Student: What is the target?

Tutor: It is a helix-turn-helix transcriptional regulator from Actinomycetes, possibly just one domain of it. The site includes an exposed strand edge and neighboring helices. All structures and binding effects discussed here are predictions, and none is measured.

Student: The target sequence is: MTEHEPTVDERLAALEEAIAELSTRRVAEPSSDPGDDQFWIVNELERQDLEVVTFAGRLEVPDAGPVHWQYGQGAAELAERDWSELAATMDALAHPVRLRLVQLVHCGVRTTAELQQQEGLGTTGQLHHHLRQLVAAGWLTSPRRGHYEVPATRVVPLLTIMLAATH

The starting binder, our first parent, is: MRIAYVVELDGKEYIVVEDDGEIVEVLESERELFVYTLSLLKNAKSVKAYLDGNPDERTYVIEVE

Here is the predicted structure of the unmutated complex.
């Protein structure tokens, strides 16, 4: 027996019923402590009894649009991963010129021609070498010849690494 | 696959979470979406949530591993 895909009308009806049930349930539930605390995320992890590491970001990327990203993993699972497998990804960022390149691309300087006009990036050959390393590690993509960008899925992870490295 | 998308009903916005085409949650804010996404870590090794590439639709993909 093949499964029937719901029609637009059937999906709409299911949605309206779910919203109605949610609205009724929320009116009946007592409110928790309001939590205007700057630590509300940590307090929520405690409330849920979660031992995790998580990060989130919400920003507009110049000329690329909005990025919303949240990622979490159990602290035990993270500790049990083979961290040496992350070395290549980390190594691609661990160079002053490559950090400057990723920063420029994130901020809107995205063509090879534009990047070649920047001070301190080395020779043309060195520039291409650095870009190739960043692409190979997944910190940049080249959607077309001579154009680079930070993939949408890597923007917040990149910024989280930079944020964490400042302390 | 779990996705979340914004709908408006009677002038109020909701965030609907579907898992394999079935509605599993209806939320009223992005804060609640964040909280819901955290709760998935109770039974998962990792959880990612991100905006799908169409900003006008405000659709989120939620990947559970």
């Amino acid at each position: 027996m093949t499964e029937h895909e719901p029609t637009v009308d059937e999906r709409l009806a299911a949605l309206e019923e779910a919203i109605a049930e949610l609205s009724t349930r929320r009116v009946a539930e007592p409110s928790s402590d309001p939590g205007d605390d700057q630590f509300w995320i940590v307090n929520e992890l405690e409330r849920q009894d979660l031992e995790v590491v998580t990060f989130a970001g919400r920003l507009e990327v110049p000329d690329a649009g909005p990025v919303h990203w949240q990622y979490g993993q159990g602290a035990a699972e993270l500790a049990e991963r083979d961290w040496s497998e992350l070395a290549a990804t980390m190594d691609a960022l661990a160079h002053p010129v490559r950090l400057r390149l990723v920063q420029l691309v994130h901020c809107g300087v995205r063509t090879t021609a534009e990047l070649q006009q920047q001070e301190g990036l080395g020779t043309t050959g060195q520039l291409h070498h650095h870009l190739r390393q960043l692409v190979a590690a997944g910190w940049l993509t080249s959607p077309r010849r001579g154009h680079y960008e930070v993939p949408a899925t890597r923007v917040v992870p990149l910024l989280t690494i930079m944020l964490a490295a400042t302390h | 696959m779990r996705i979340a998308y914004v709908v408006e009903l009677d002038g109020k916005e909701y965030i609907v979470v579907e898992d394999d085409g079935e509605i599993v949650e209806v939320l009223e804010s992005e804060r609640e979406l964040f909280v819901y996404t955290l709760s998935l870590l109770k039974n998962a090794k990792s959880v990612k949530a991100y905006l799908d590439g169409n900003p006008d639709e405000r659709t989120y993909v939620i990947e559970v591993e």

How do they meet?

Tutor: The binder's fourth strand pairs with the target's strand from His68 to Gly72. The binder's helix lies against target Trp40, Leu45 and Gln48, while its first three strands cover target Leu15 and Ile19.

Student: What does Lys45Gln/Val47Tyr/Tyr50Asp do to the binder?

Tutor: Predicted binding is much weaker, with no reliable pose. In the parent's fourth strand, Lys45 touches target Glu77, Val47 pairs with target Gly72, and Tyr50 rests on target Trp69. Crowding at 47 or losing the ring at 50 could disturb this pairing.

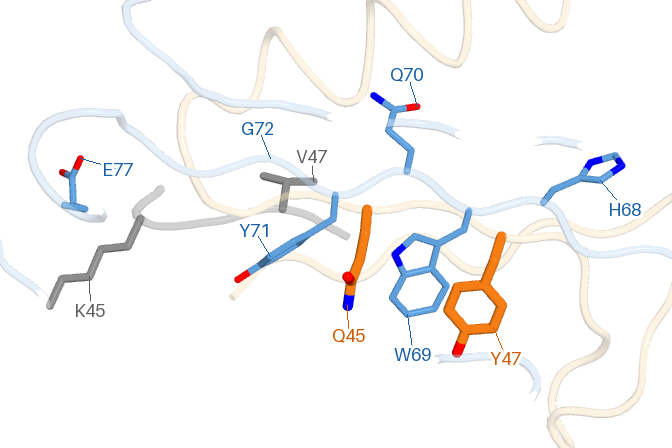
Lys45Gln and Val47Tyr are overlaid on the parent's pose near target Gly72 and Glu77, with old side chains gray, new ones orange and target residues blue. Only one of the repeated predictions is pictured each time, with dashes for its possible hydrogen bonds; the text goes by what most predictions agree on, which may be fewer bonds.

Student: What about Phe34Leu/Leu41Pro/Ala49Val?

Tutor: This mutant is a poorer predicted binder, and its placement is uncertain. In the parent's helix, Phe34 meets target Trp40, Ile41 and Gln70, and Leu41 meets target Val52. A smaller side chain at 34 and a helix-breaking proline are both plausible causes.

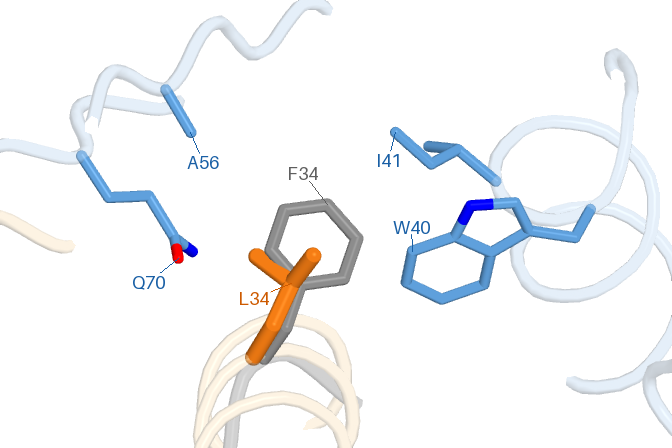
Phe34Leu is shown with target Trp40, Ile41 and Gln70.

Student: And Leu9Asn/Ile23Phe/Leu27Phe?

Tutor: Predicted binding is about the same. Asn9 gives up target Ile19, Phe23 shifts from target Ala14 and Leu15 to Ala18, and Phe27 makes no lasting contact. This edge of the interface seems tolerant.

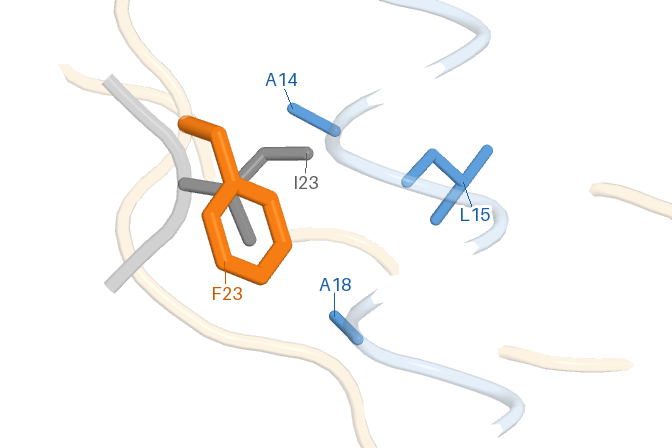
Ile23Phe is shown with target Ala14, Leu15 and Ala18.

Student: What happens with Thr37Ser alone?

Tutor: Predicted binding hardly changes. Threonine in the binder's helix leans on target Gln70, whereas serine only grazes it, so the methyl group appears dispensable.

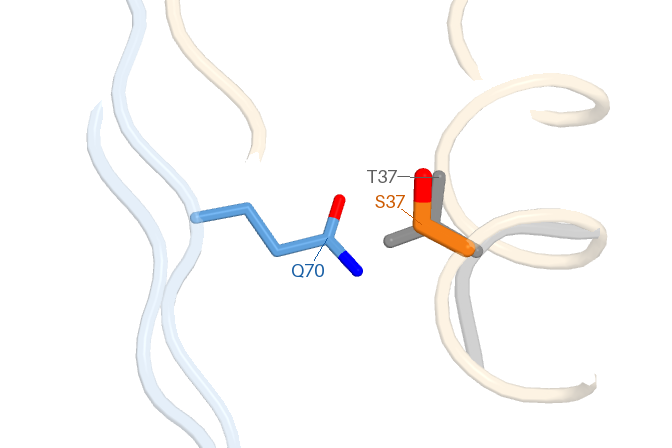
Thr37Ser is shown beside target Gln70.

Student: How does Ala49Val/Leu51Tyr/Asp56Lys fare?

Tutor: It is a comparable predicted binder. Val49 adds contact with target Gln70, while Tyr51 gains target Val67 but lacks the backbone hydrogen bond to target His68. These may offset each other. Loop position 56 stays clear of the target.

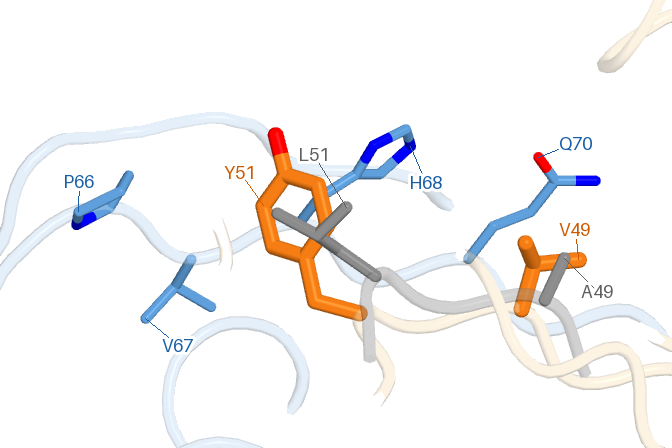
Leu51Tyr and Ala49Val are shown with target Pro66, Val67, His68 and Gln70.

Student: And Ala49Asn?

Tutor: Predicted binding is stronger, and this mutant becomes the parent. Asparagine keeps alanine's backbone pairing with target Gln70 and adds hydrogen bonds to target His68 and Gln70. Its amide can both donate and accept, which probably suits these polar neighbors.

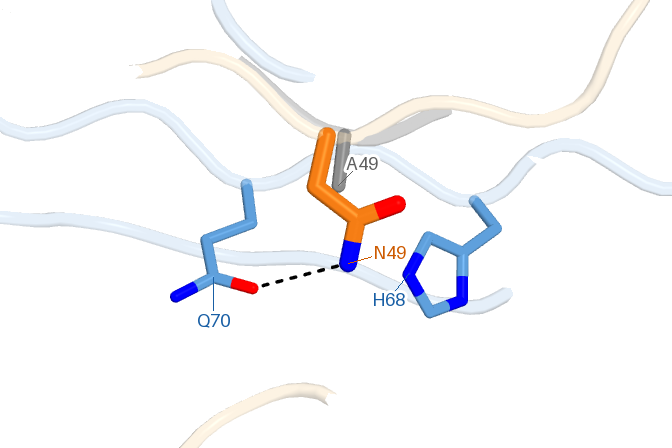
Ala49Asn is shown with target His68 and Gln70.

Student: What does Leu33Phe/Leu51Tyr/Asp52Ile do?

Tutor: It is a better predicted binder, so all three replacements carry forward. Ile52 reaches target Ala152 and Thr153, where aspartate had no lasting contact, and binder Gly53 now pairs with target Pro66. Tyr51 retains target Pro66 and His68, while Phe33 sits apart. Extended pairing and nonpolar contact may explain the gain, although Asn49 loses its side-chain hydrogen bonds.

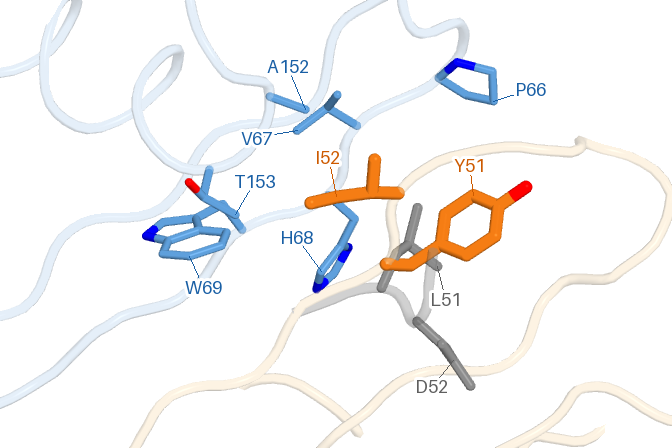
Leu51Tyr and Asp52Ile are shown with target Pro66, His68, Ala152 and Thr153.

Student: What about Asn49Val/Tyr50Leu/Tyr51Leu?

Tutor: Predicted binding weakens. Val49 still pairs with target Gln70 and Leu50 still touches target Trp69, but Leu51 loses target Pro66 and the backbone bond to target His68. Leucine made both contacts in earlier parents, so the combination may be what loosens the strand.

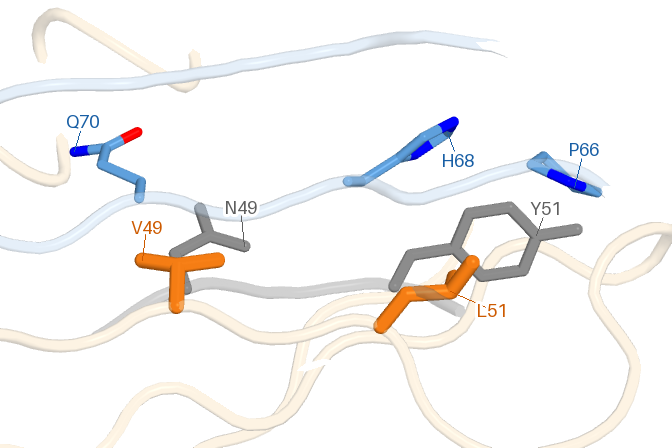
Asn49Val and Tyr51Leu are shown with target Pro66, His68 and Gln70.

Student: And Glu28Asp/Val35Ala/Asn49Val?

Tutor: This is a poorer predicted binder. Asp28 keeps the salt bridge to target Arg26 but packs less against it, Ala35 retains target Glu44 and Gln48, and Val49 stays paired. Shorter side chains or the missing amide may matter, but the contacts do not settle it.

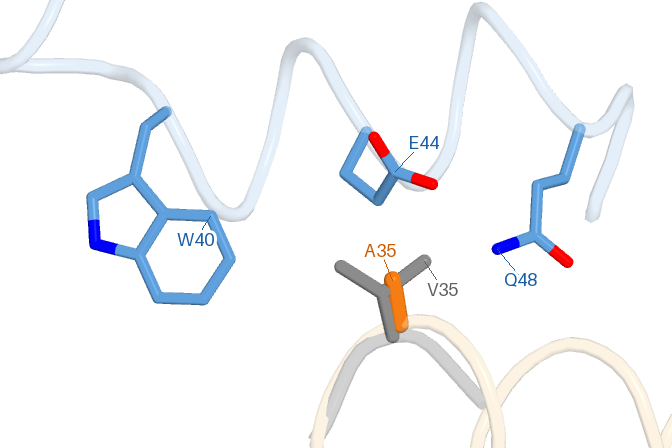
Val35Ala is shown with target Trp40, Glu44 and Gln48.

Student: How about Lys12Gln/Arg31Ser/Leu38Met?

Tutor: Predicted binding falls sharply. Gln12 removes a positive charge near target Arg26, but Ser31 loses the salt bridge to target Asp37 while still touching target Trp40. Met38 keeps target Leu45 and Thr54, though its flexible chain may fit less snugly than leucine.

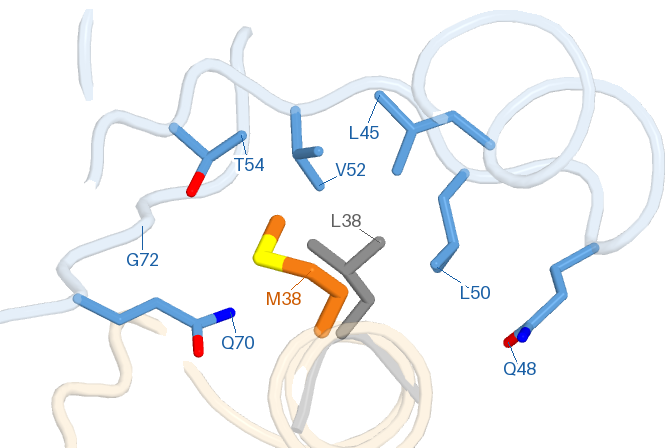
Leu38Met is shown with target Leu45, Val52 and Thr54.

Student: What comes of Leu9Tyr/Lys45Tyr/Val47Ser?

Tutor: The mutant is a poorer predicted binder. Tyr9 adds target Glu16, and Tyr45 trades a backbone bond to target Gly74 for a hydrogen bond to target Gln73. Ser47 still pairs with target Gly72, but serine favors strands less than valine, which may contribute.

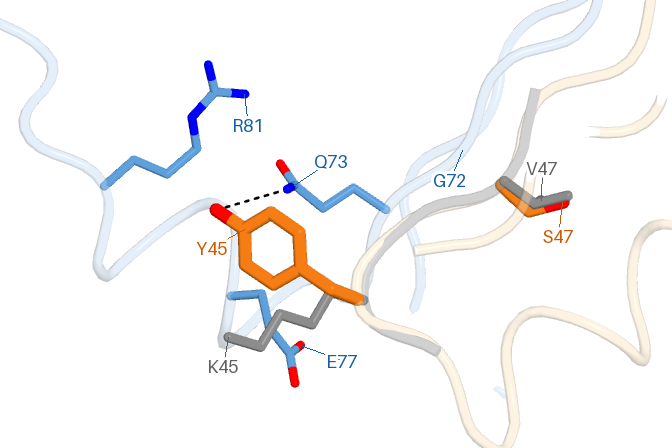
Lys45Tyr and Val47Ser are shown with target Gly72, Gln73 and Glu77.

Student: And Asp19Glu?

Tutor: Predicted binding is essentially unchanged. This second-strand position keeps its charge and has no lasting target contact either way.

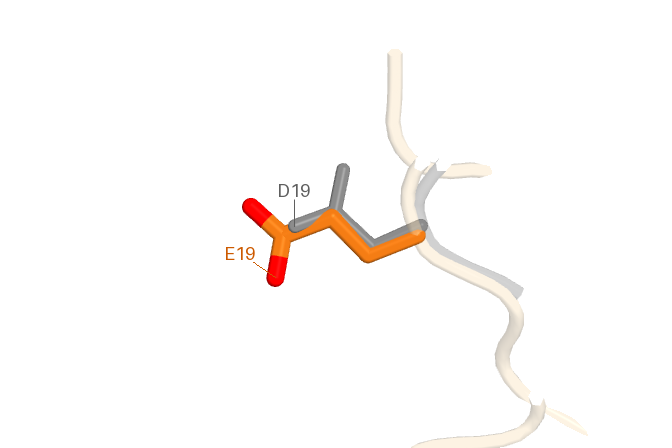
Asp19Glu is shown, with no target residue near enough to draw.

Student: What about Leu27Val?

Tutor: Predicted binding stays level. Neither side chain engages the target from the third strand. A salt bridge appears between binder Glu25 and target Arg25, without evident benefit.

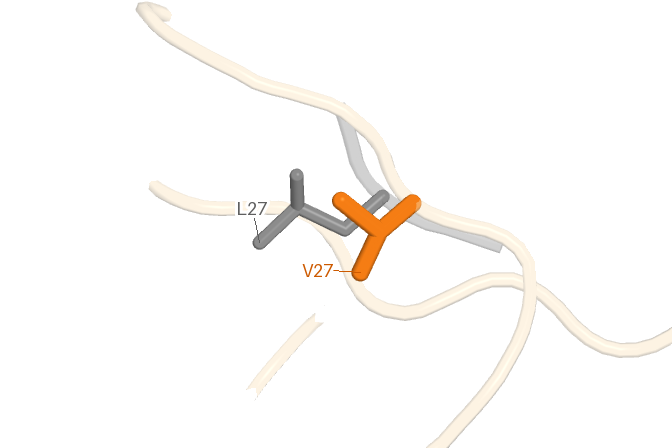
Leu27Val is shown, with no target residue within drawing range.

Student: How does Val7Ile/Glu28Lys/Lys48Ser do?

Tutor: Predicted binding is weaker. Ile7 keeps target Leu15, but Lys28 abolishes a salt bridge and brings a like charge toward target Arg26. Ser48 retains target Tyr71 and loses target Trp69. Either loss could be responsible.

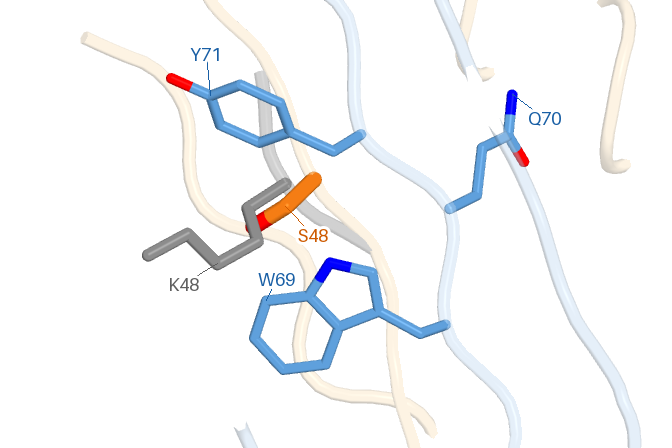
Lys48Ser is shown with target Trp69, Gln70 and Tyr71.

Student: And Glu18Tyr/Lys42Ser/Tyr50His?

Tutor: It makes a poorer predicted binder. Tyr18 forfeits the salt bridge to target Arg11, Ser42 no longer reaches target Gln48, and His50 offers target Trp69 a smaller ring. Each may contribute.

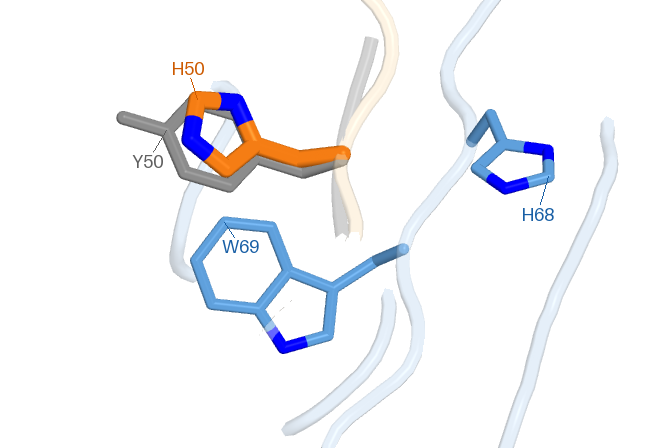
Tyr50His is shown with target His68 and Trp69.

Student: What does Glu30Leu/Lys48Leu/Glu57Arg do?

Tutor: Predicted binding is much stronger, and this becomes the parent. Leu48 touches target Trp69 and Tyr71 as lysine did, but an uncharged, nonpolar side chain plausibly suits those rings better. Leu30 only brushes target His68, Arg57 has no lasting contact, and binder Tyr60 gains a hydrogen bond to target His68. No replacement can take sole credit.

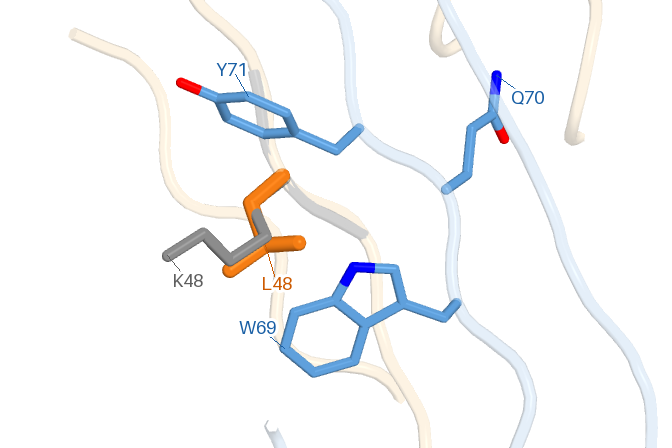
Lys48Leu is shown with target Trp69, Gln70 and Tyr71.

Student: What about Phe33Leu/Val35His/Tyr50Gln?

Tutor: This is a far poorer predicted binder. Leu33 still grazes target Gln70, His35 keeps target Glu44 and Gln48, and Gln50 keeps target Trp69. Such similar contacts leave the drop unexplained, though losing the ring at 50 is a candidate.

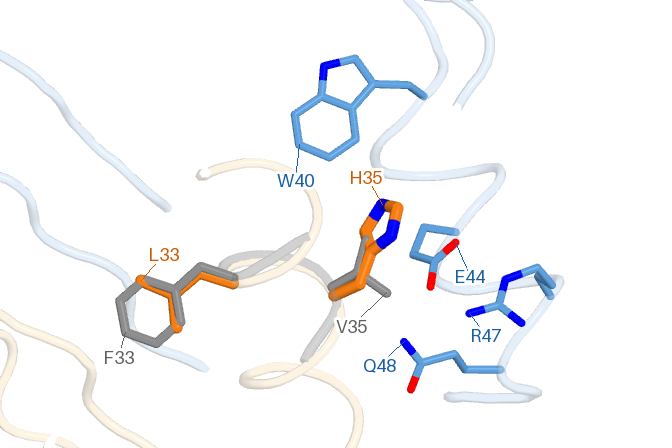
Val35His and Phe33Leu are shown with target Trp40, Glu44 and Gln48.

Student: And Glu32Gly/Leu38Lys/Leu41Gly?

Tutor: Predicted binding is far weaker, and no dependable pose emerges. In the parent, Glu32 bridges to target Arg26, Leu38 meets target Leu45 and Thr54, and Leu41 meets target Val52. Lysine probably puts charge into a nonpolar patch, while the glycines remove side chains and may destabilize the binder's helix.

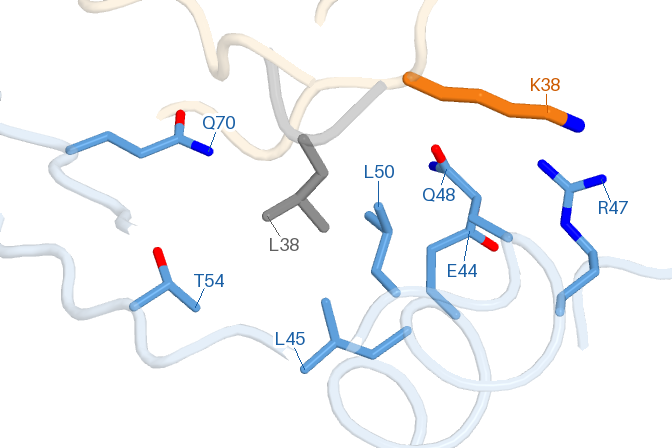
Leu38Lys is overlaid on the parent's pose near target Leu45 and Thr54.

Student: How does Lys42Phe/Tyr50Glu/Tyr60His fare?

Tutor: It is a much poorer predicted binder, with no trustworthy placement. The parent's Lys42 touches target Gln48, Tyr50 covers target Trp69, and Tyr60 hydrogen-bonds to target His68. An acid likely suits that tryptophan poorly, and the shorter His60 may not reach its partner.

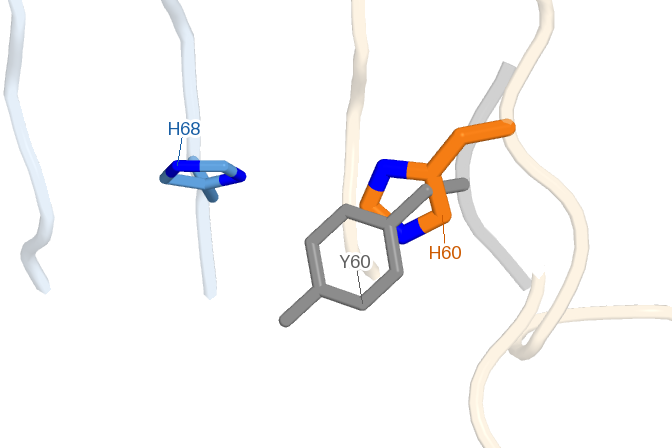
Tyr60His is shown beside target His68.

Student: Which design is best overall?

Tutor: The one carrying Glu30Leu/Leu33Phe/Lys48Leu/Ala49Asn/Leu51Tyr/Asp52Ile/Glu57Arg is a far better predicted binder than the start, with a confidently modelled interface.

Its sequence is: MRIAYVVELDGKEYIVVEDDGEIVEVLESLREFFVYTLSLLKNAKSVLNYYIGNPDRRTYVIEVE

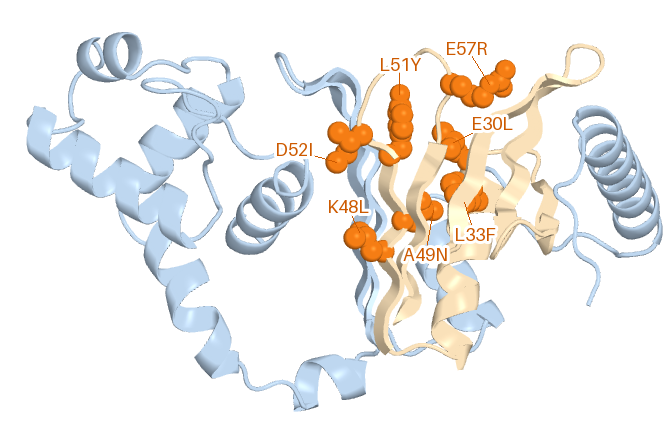
The final complex shows the target in pale blue, the binder in pale orange and side chains differing from the start as orange spheres.

Student: So what does this target want from a binder?

Tutor: The predictions favor a strand paired along target Pro66 to Gly74. On that strand they favor Leu48 and aromatic Tyr50 against target Trp69, polar Asn49 by target Gln70, Tyr51 by target Pro66, and nonpolar Ile52 toward target Ala152. Only Asn49's benefit is isolated by a single replacement.

In the binder's helix, they favor nonpolar Phe34, Leu38 and Leu41 against target Trp40, Leu45 and Val52. Acidic binder residues at 18, 28 and 32 complement target Arg11 and Arg26, while binder positions 19, 27 and 37 tolerate conservative changes.

They argue against glycine or proline in the helix, charge at 38, a positive residue at 28, and replacing Tyr50. Every mutant lacking that tyrosine is a poorer predicted binder, though each also carries other replacements.